The starting design is a 94-residue minibinder that lays three helices against its target, a DUF4369 domain-containing protein from Pedobacter.

Target sequence: MTIKQILPITLSLCLFMSCKKNNEKVVFNGTYKGKFIEGLTNQLVSVNAEIKFDGTDYIATNGTGIFAVENSQIKFSMAYIATMDYIGNKVLNGDYKFVIKGDSLILDRITSEINYKNQYRLKRMN

Starting design: QKEYPEPEVTEDMVEAAKKIARAQRLRFNKLNGLGKDDPEAEEAEKEAEKEAKAAYEKFYDKYSKGTPAKQAQKYNEKLEDLARKFLVKALEAQ

Predicted complex (target, then binder):
């Protein structure tokens, strides 16, 4: 086995291990604007929505508090539940799966009602 | 690491959840254009929101006011989950 053959394999393995950094944390910061979509598959409604992430704090149209990110999930822990805004299902609290595609952020709420969509479709503004 | 017990479902909680779900359904219908330009539909939605607000405030005063924040959050989460179940059933029926 020649040094040239061994060296490319070794470098490939090192690059592979470097490319497989499995601890890269997703950091949310800035303002995201878009739509909140809810309802049953044939009965969806859409309203404007905004979420600002700042450190470990979030401020959204219907909720403010602390968030934490782990893997592909984000947990919003709302500091207060506003009495009037609580009636809407868009209160930003609880566990969400997230997907990032460039400037786009999709949040899908994890609940026991799997047939009910509770989704944010947002784009980063800054 | 403190754990707070899961709140039990009570008649007061069920009543509040139903009023919240009715307000949510009427708002949902309004957003879908149902009852557009109908003063009775608009009045019903506004009245349902008033009833839901009053029911939530009574629930909050009974179960959450003056309790630790994490315990209050568990009560609010249970109410939210129950209201969502009623809302889904109501939307499926219409």

All complexes described here are computed models, and the binding outcomes are predictions drawn from them, not measurements.

On helix 1, binder Phe28 and Leu31 cover the target's strands around Val45, while Gln24 hydrogen-bonds to the backbone of target Ile87. On helix 2, Ala52 and Tyr56 meet the target loop bearing Tyr86 and Ile87. On helix 3, Glu80 forms a salt bridge with target Arg109, Arg84, Leu87 and Val88 gather around target Tyr116, and Leu91 and Glu92 rest on target Leu40. Each design mutates the current lead, initially this binder, and is compared with it.

Predicted binding for the lysine 53 to proline variant is far weaker than for the current lead. The lysine only grazes target Ile87, yet with proline the binder has no reliable placement. Proline lacks the backbone hydrogen that a helix needs, so the likely cost is a distorted helix 2.

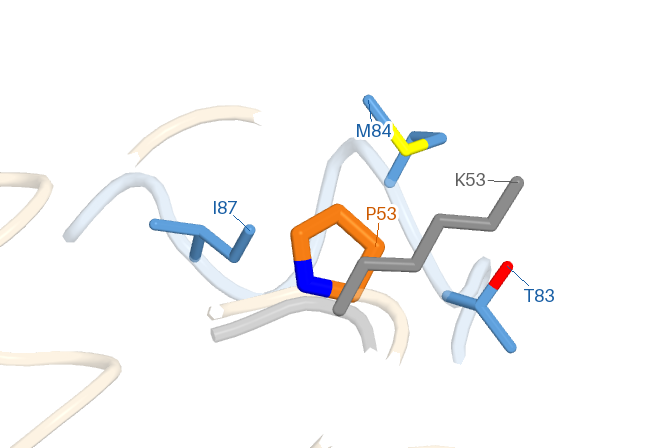
Lysine 53 to proline, overlaid on the lead's pose near target Thr83, Met84 and Ile87, with the old side chain gray, the new one orange and target residues blue. Throughout, dashed lines are the polar contacts of just the one model drawn; the discussion ignores those that don't recur across predictions.

Arginine 27 to tyrosine reads as a large loss in predicted affinity. The arginine makes only glancing contact with target Gly88, and the variant yields no convincing complex. A rigid ring may fit poorly beside this loop, but the contacts alone do not explain the loss.

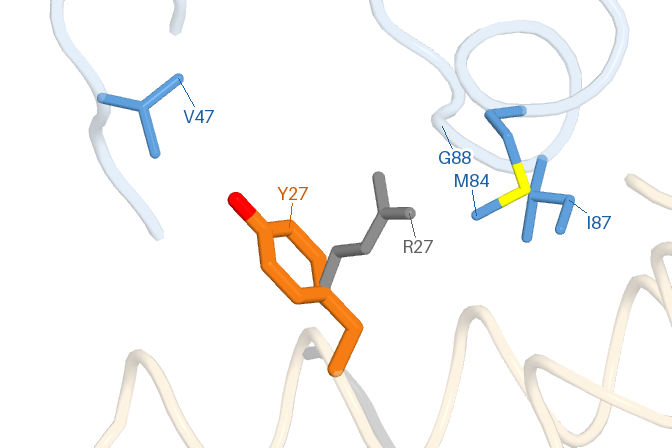
Arginine 27 to tyrosine, overlaid on the lead's pose near target Val47, Met84, Ile87 and Gly88.

Two mutations are made together: glutamine 24 to leucine and arginine 27 to isoleucine. The predicted outcome is a decline. Leu24 lies against target Gly88 but cannot make glutamine's hydrogen bond to the Ile87 backbone, and Ile27 finds no lasting partner. New packing elsewhere on target Tyr86 and Ile87 apparently does not compensate.

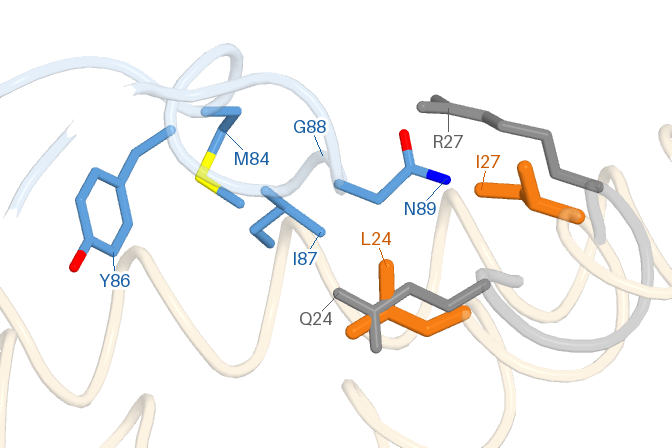
Glutamine 24 to leucine and arginine 27 to isoleucine, beside target Tyr86, Ile87, Gly88 and Asn89.

Once tyrosine 56 to phenylalanine and glutamate 92 to phenylalanine are introduced, the binder is expected to bind far more weakly. The original residues touch target Tyr86 and Leu40, respectively, and the variant's position is uncertain. One mutation removes a hydroxyl and the other trades a charge for a ring; either could be responsible.

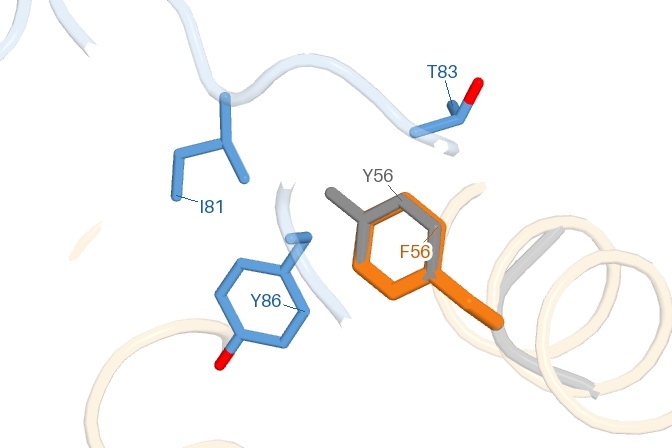
Tyrosine 56 to phenylalanine, overlaid on the lead's pose near target Ile81, Thr83 and Tyr86.

Modelled binding for the alanine 52 to leucine variant falls far below the lead's. Alanine's methyl group sits directly against target Ile87, and with leucine no dependable arrangement emerges. There is probably too little room for a larger side chain, even a hydrophobic one.

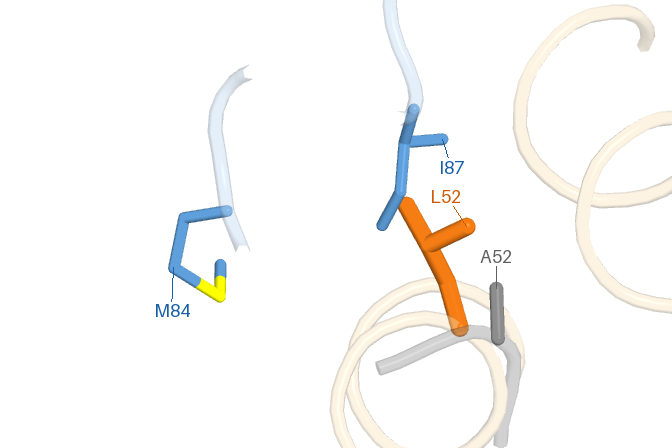
Alanine 52 to leucine, overlaid on the lead's pose near target Met84 and Ile87.

For glutamine 24 to isoleucine with leucine 91 to phenylalanine, the prediction is a large loss in affinity. Isoleucine cannot keep the hydrogen bond to target Ile87, and phenylalanine may crowd the spot where leucine meets target Leu40 and Gln43. The complex is poorly defined, and the two effects cannot be separated.

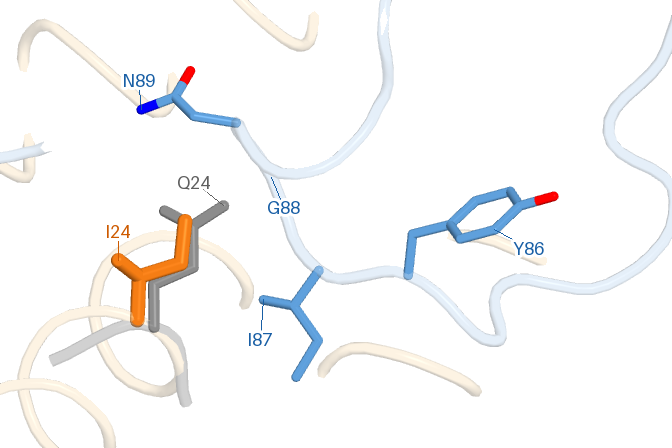
Glutamine 24 to isoleucine, beside target Tyr86, Ile87, Gly88 and Asn89.

The next design changes leucine 91 to serine. Computed binding declines steeply, and the binder no longer docks convincingly. Leu91 hydrogen-bonds to target Gln43 through its backbone, which serine could also do, so the likelier loss is the hydrophobic packing against target Leu40.

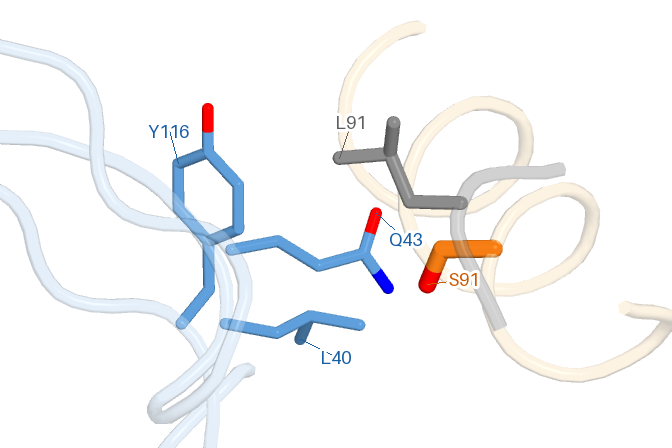
Leucine 91 to serine, overlaid on the lead's pose near target Leu40, Gln43 and Tyr116.

With asparagine 76 to threonine, predicted binding is neither appreciably tighter nor weaker. Asparagine brushes target Ile81 and Tyr86, whereas threonine leans on target Tyr80. Exchanging these small polar residues seems to matter little, and the starting design remains the lead.

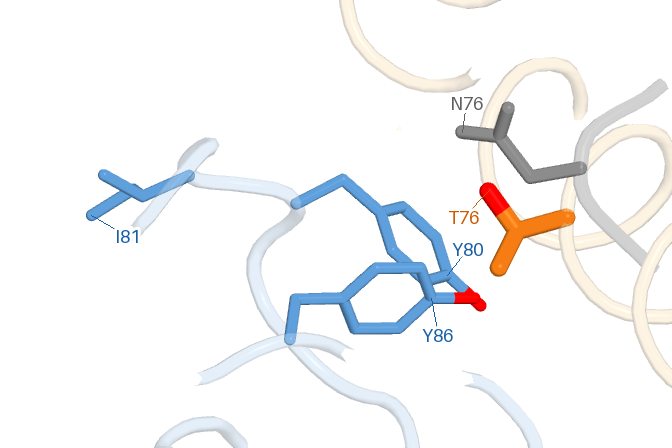
Asparagine 76 to threonine, beside target Tyr80, Ile81 and Tyr86.

Predicted binding for the leucine 87 to phenylalanine variant is far stronger than for the current lead. Both side chains contact target Tyr116, but an aromatic ring plausibly offers the tyrosine a broader surface. Elsewhere, binder Tyr56 gains target Ala82 and Met84, binder Tyr60 also reaches Ala82, and binder Phe28 loses target Glu38. This design becomes the lead, and Phe87 is carried forward.

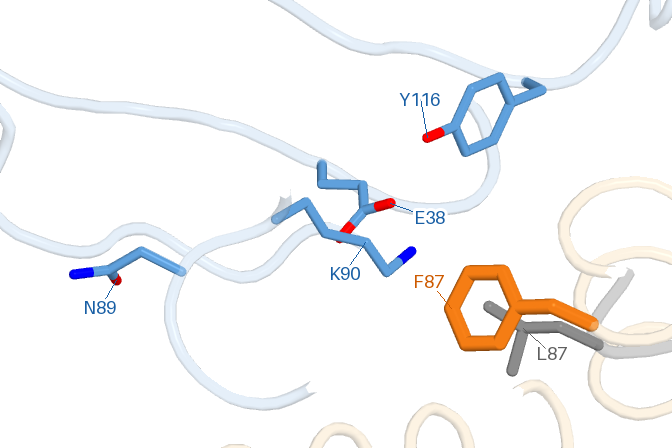
Leucine 87 to phenylalanine, among target Glu38, Asn89, Lys90 and Tyr116.

Glutamine 73 to tryptophan reads as a loss in modelled affinity. In the lead, glutamine lies against target Tyr80 and hydrogen-bonds to Asn93. Tryptophan instead touches target Ser77 and bonds to the Met78 backbone, while binder Arg84 loses its packing on target Glu113. The new contacts appear to be worth less than the old.

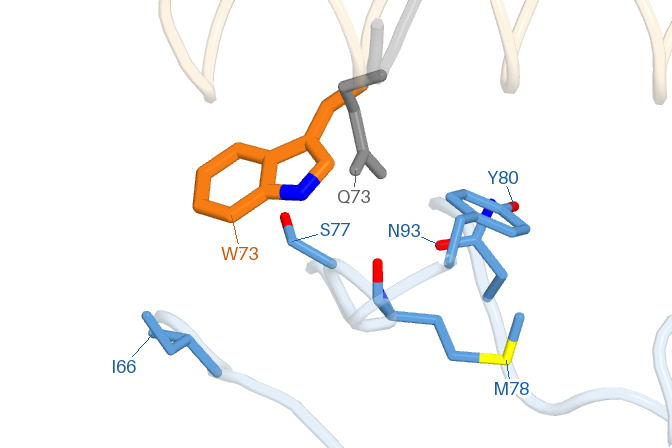
Glutamine 73 to tryptophan, near target Ser77, Met78, Tyr80 and Asn93.

Another design changes phenylalanine 87 to glutamine. The predicted outcome is a sharp decline. The ring that meets target Tyr116 is gone, and no trustworthy complex forms. Taken with leucine, this suggests that the site needs a hydrophobic side chain and prefers an aromatic one.

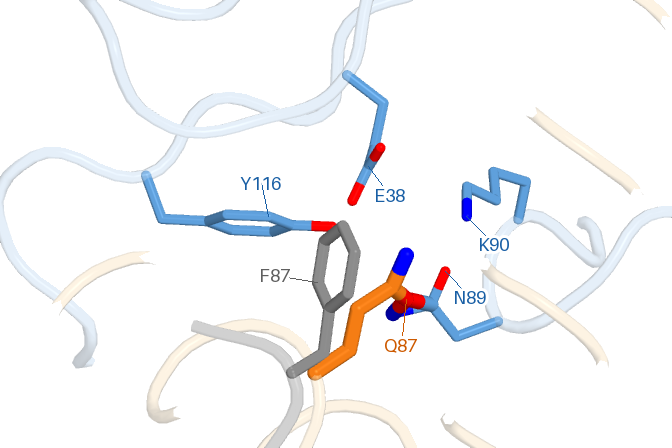
Phenylalanine 87 to glutamine, among target Glu38, Asn89, Lys90 and Tyr116.

Once leucine 31 to tyrosine and glutamate 49 to aspartate are introduced, computed binding weakens. Leu31 spans target Val45 and Val47, but tyrosine keeps only Val45, and the shorter Asp49 loses glutamate's contact with target Ile87. Either loss may matter, and a new salt bridge between binder Arg27 and target Asp85 does not rescue the design.

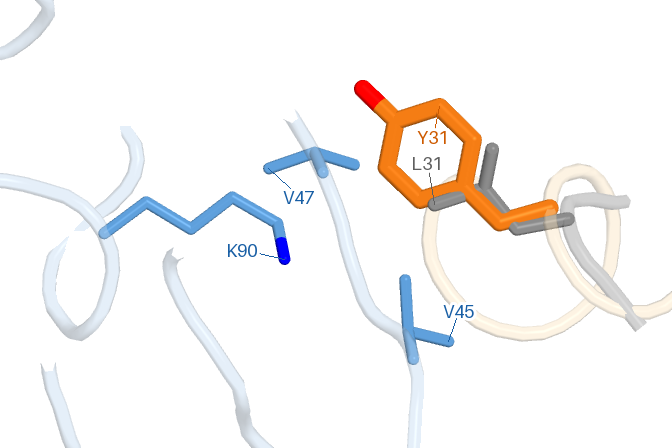
Leucine 31 to tyrosine, beside target Val45, Val47 and Lys90.

The variant combining arginine 84 to tryptophan and valine 88 to histidine has far lower predicted affinity than the lead. Both original residues contact target Glu113 and Tyr116. Arg84 sits near the like charge of target Arg109, but it also forms a salt bridge with Glu113. Losing that bridge or crowding the patch with two rings could explain why the binder finds no clear seat.

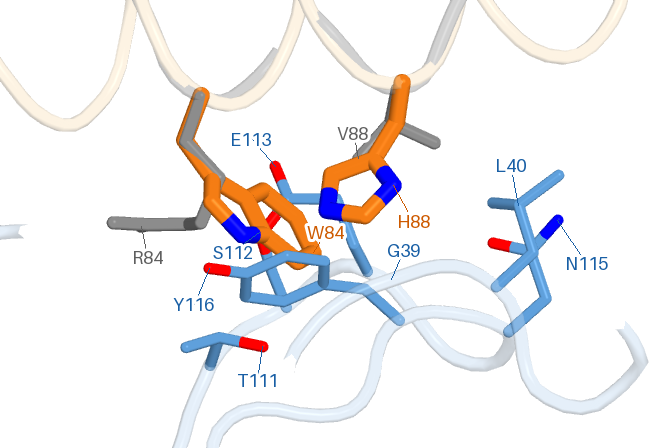
Arginine 84 to tryptophan and valine 88 to histidine, overlaid on the lead's pose near target Leu40, Thr111, Glu113 and Tyr116.

For isoleucine 20 to arginine with phenylalanine 87 to leucine, a large loss in affinity is expected. Arg20 packs against target Ile87, which the isoleucine only skims, and Leu87 still meets target Tyr116, but binder Tyr56 lets go of target Ala82. Given the earlier comparison of leucine and phenylalanine, removing the ring may be explanation enough, leaving the arginine's effect unknown.

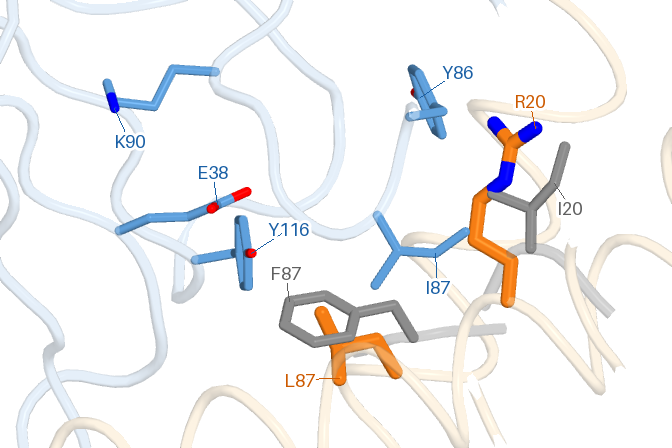
Isoleucine 20 to arginine and phenylalanine 87 to leucine, with target Glu38, Tyr86, Ile87, Lys90 and Tyr116.

A single mutation is made: leucine 31 to valine. Predicted binding declines greatly. Valine still touches target Val45 and Val47, and other contacts shift only modestly, so they offer no clear explanation. A shorter, beta-branched side chain may pack less snugly or support the helix less well.

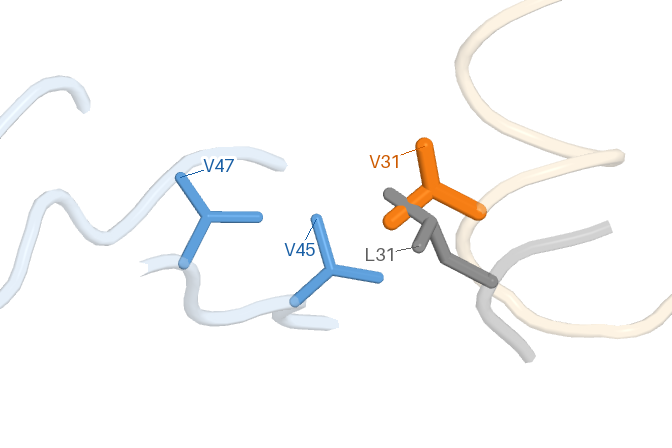
Leucine 31 to valine, against target Val45 and Val47.

With asparagine 32 to alanine and asparagine 76 to phenylalanine, the binder is predicted to bind more tightly. Position 32 stays at the fringe, near target Val45. Asn76 touches target Tyr80, whereas Phe76 settles among target Met78, Ile81, Met84, Val91 and Asn93. Filling this largely hydrophobic patch could help, as could alanine's preference for helices, but neither mutation is tested alone. Both are kept.

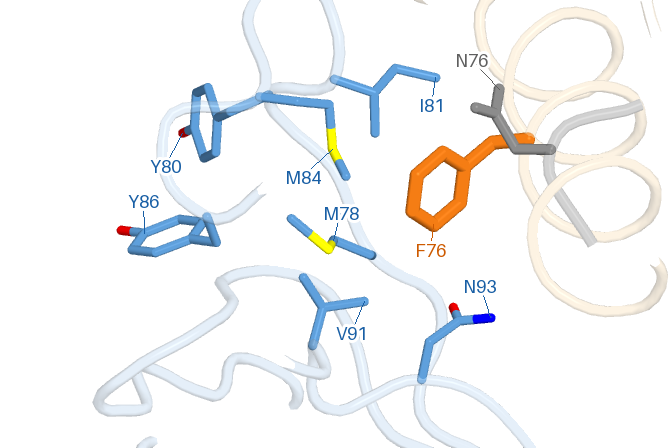
Asparagine 76 to phenylalanine, among target Met78, Tyr80, Ile81, Met84, Val91 and Asn93.

This design, carrying Ala32, Phe76 and Phe87, is the best of the series. Its interface is modelled with confidence, and its predicted binding is far stronger than that of the start.

Final design: QKEYPEPEVTEDMVEAAKKIARAQRLRFNKLAGLGKDDPEAEEAEKEAEKEAKAAYEKFYDKYSKGTPAKQAQKYFEKLEDLARKFFVKALEAQ

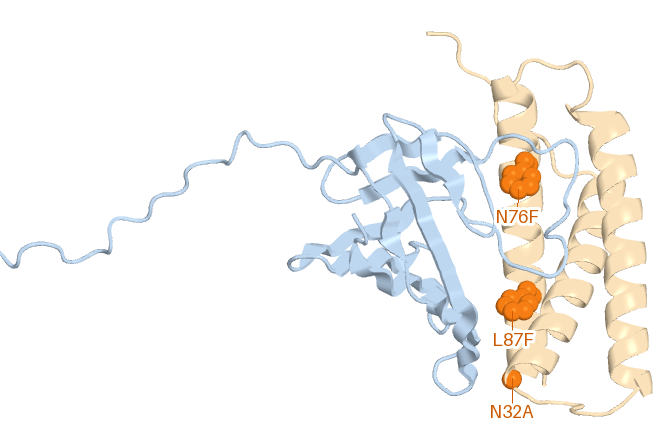
The whole final complex, with the target pale blue, the binder pale orange and side chains that differ from the start as orange spheres.

Against this target, the predictions most clearly favor phenylalanine at binder position 87, beside target Tyr116, Glu38 and Lys90. They also favor Phe76 in the patch around target Met78 and Val91, at least when paired with Ala32. Other positions call for a particular size: leucine at 31 over the target's two valines, leucine at 91 on target Leu40, and a small alanine at 52 against target Ile87. Around these, the predictions favor keeping Gln73 and Arg27 and, on the weaker evidence of paired mutations, Gln24, Glu49, Tyr56, Arg84, Val88 and Glu92. They disfavor proline within helix 2, polar replacements at 87 or 91, valine at 31, and added bulk at 52 or 73.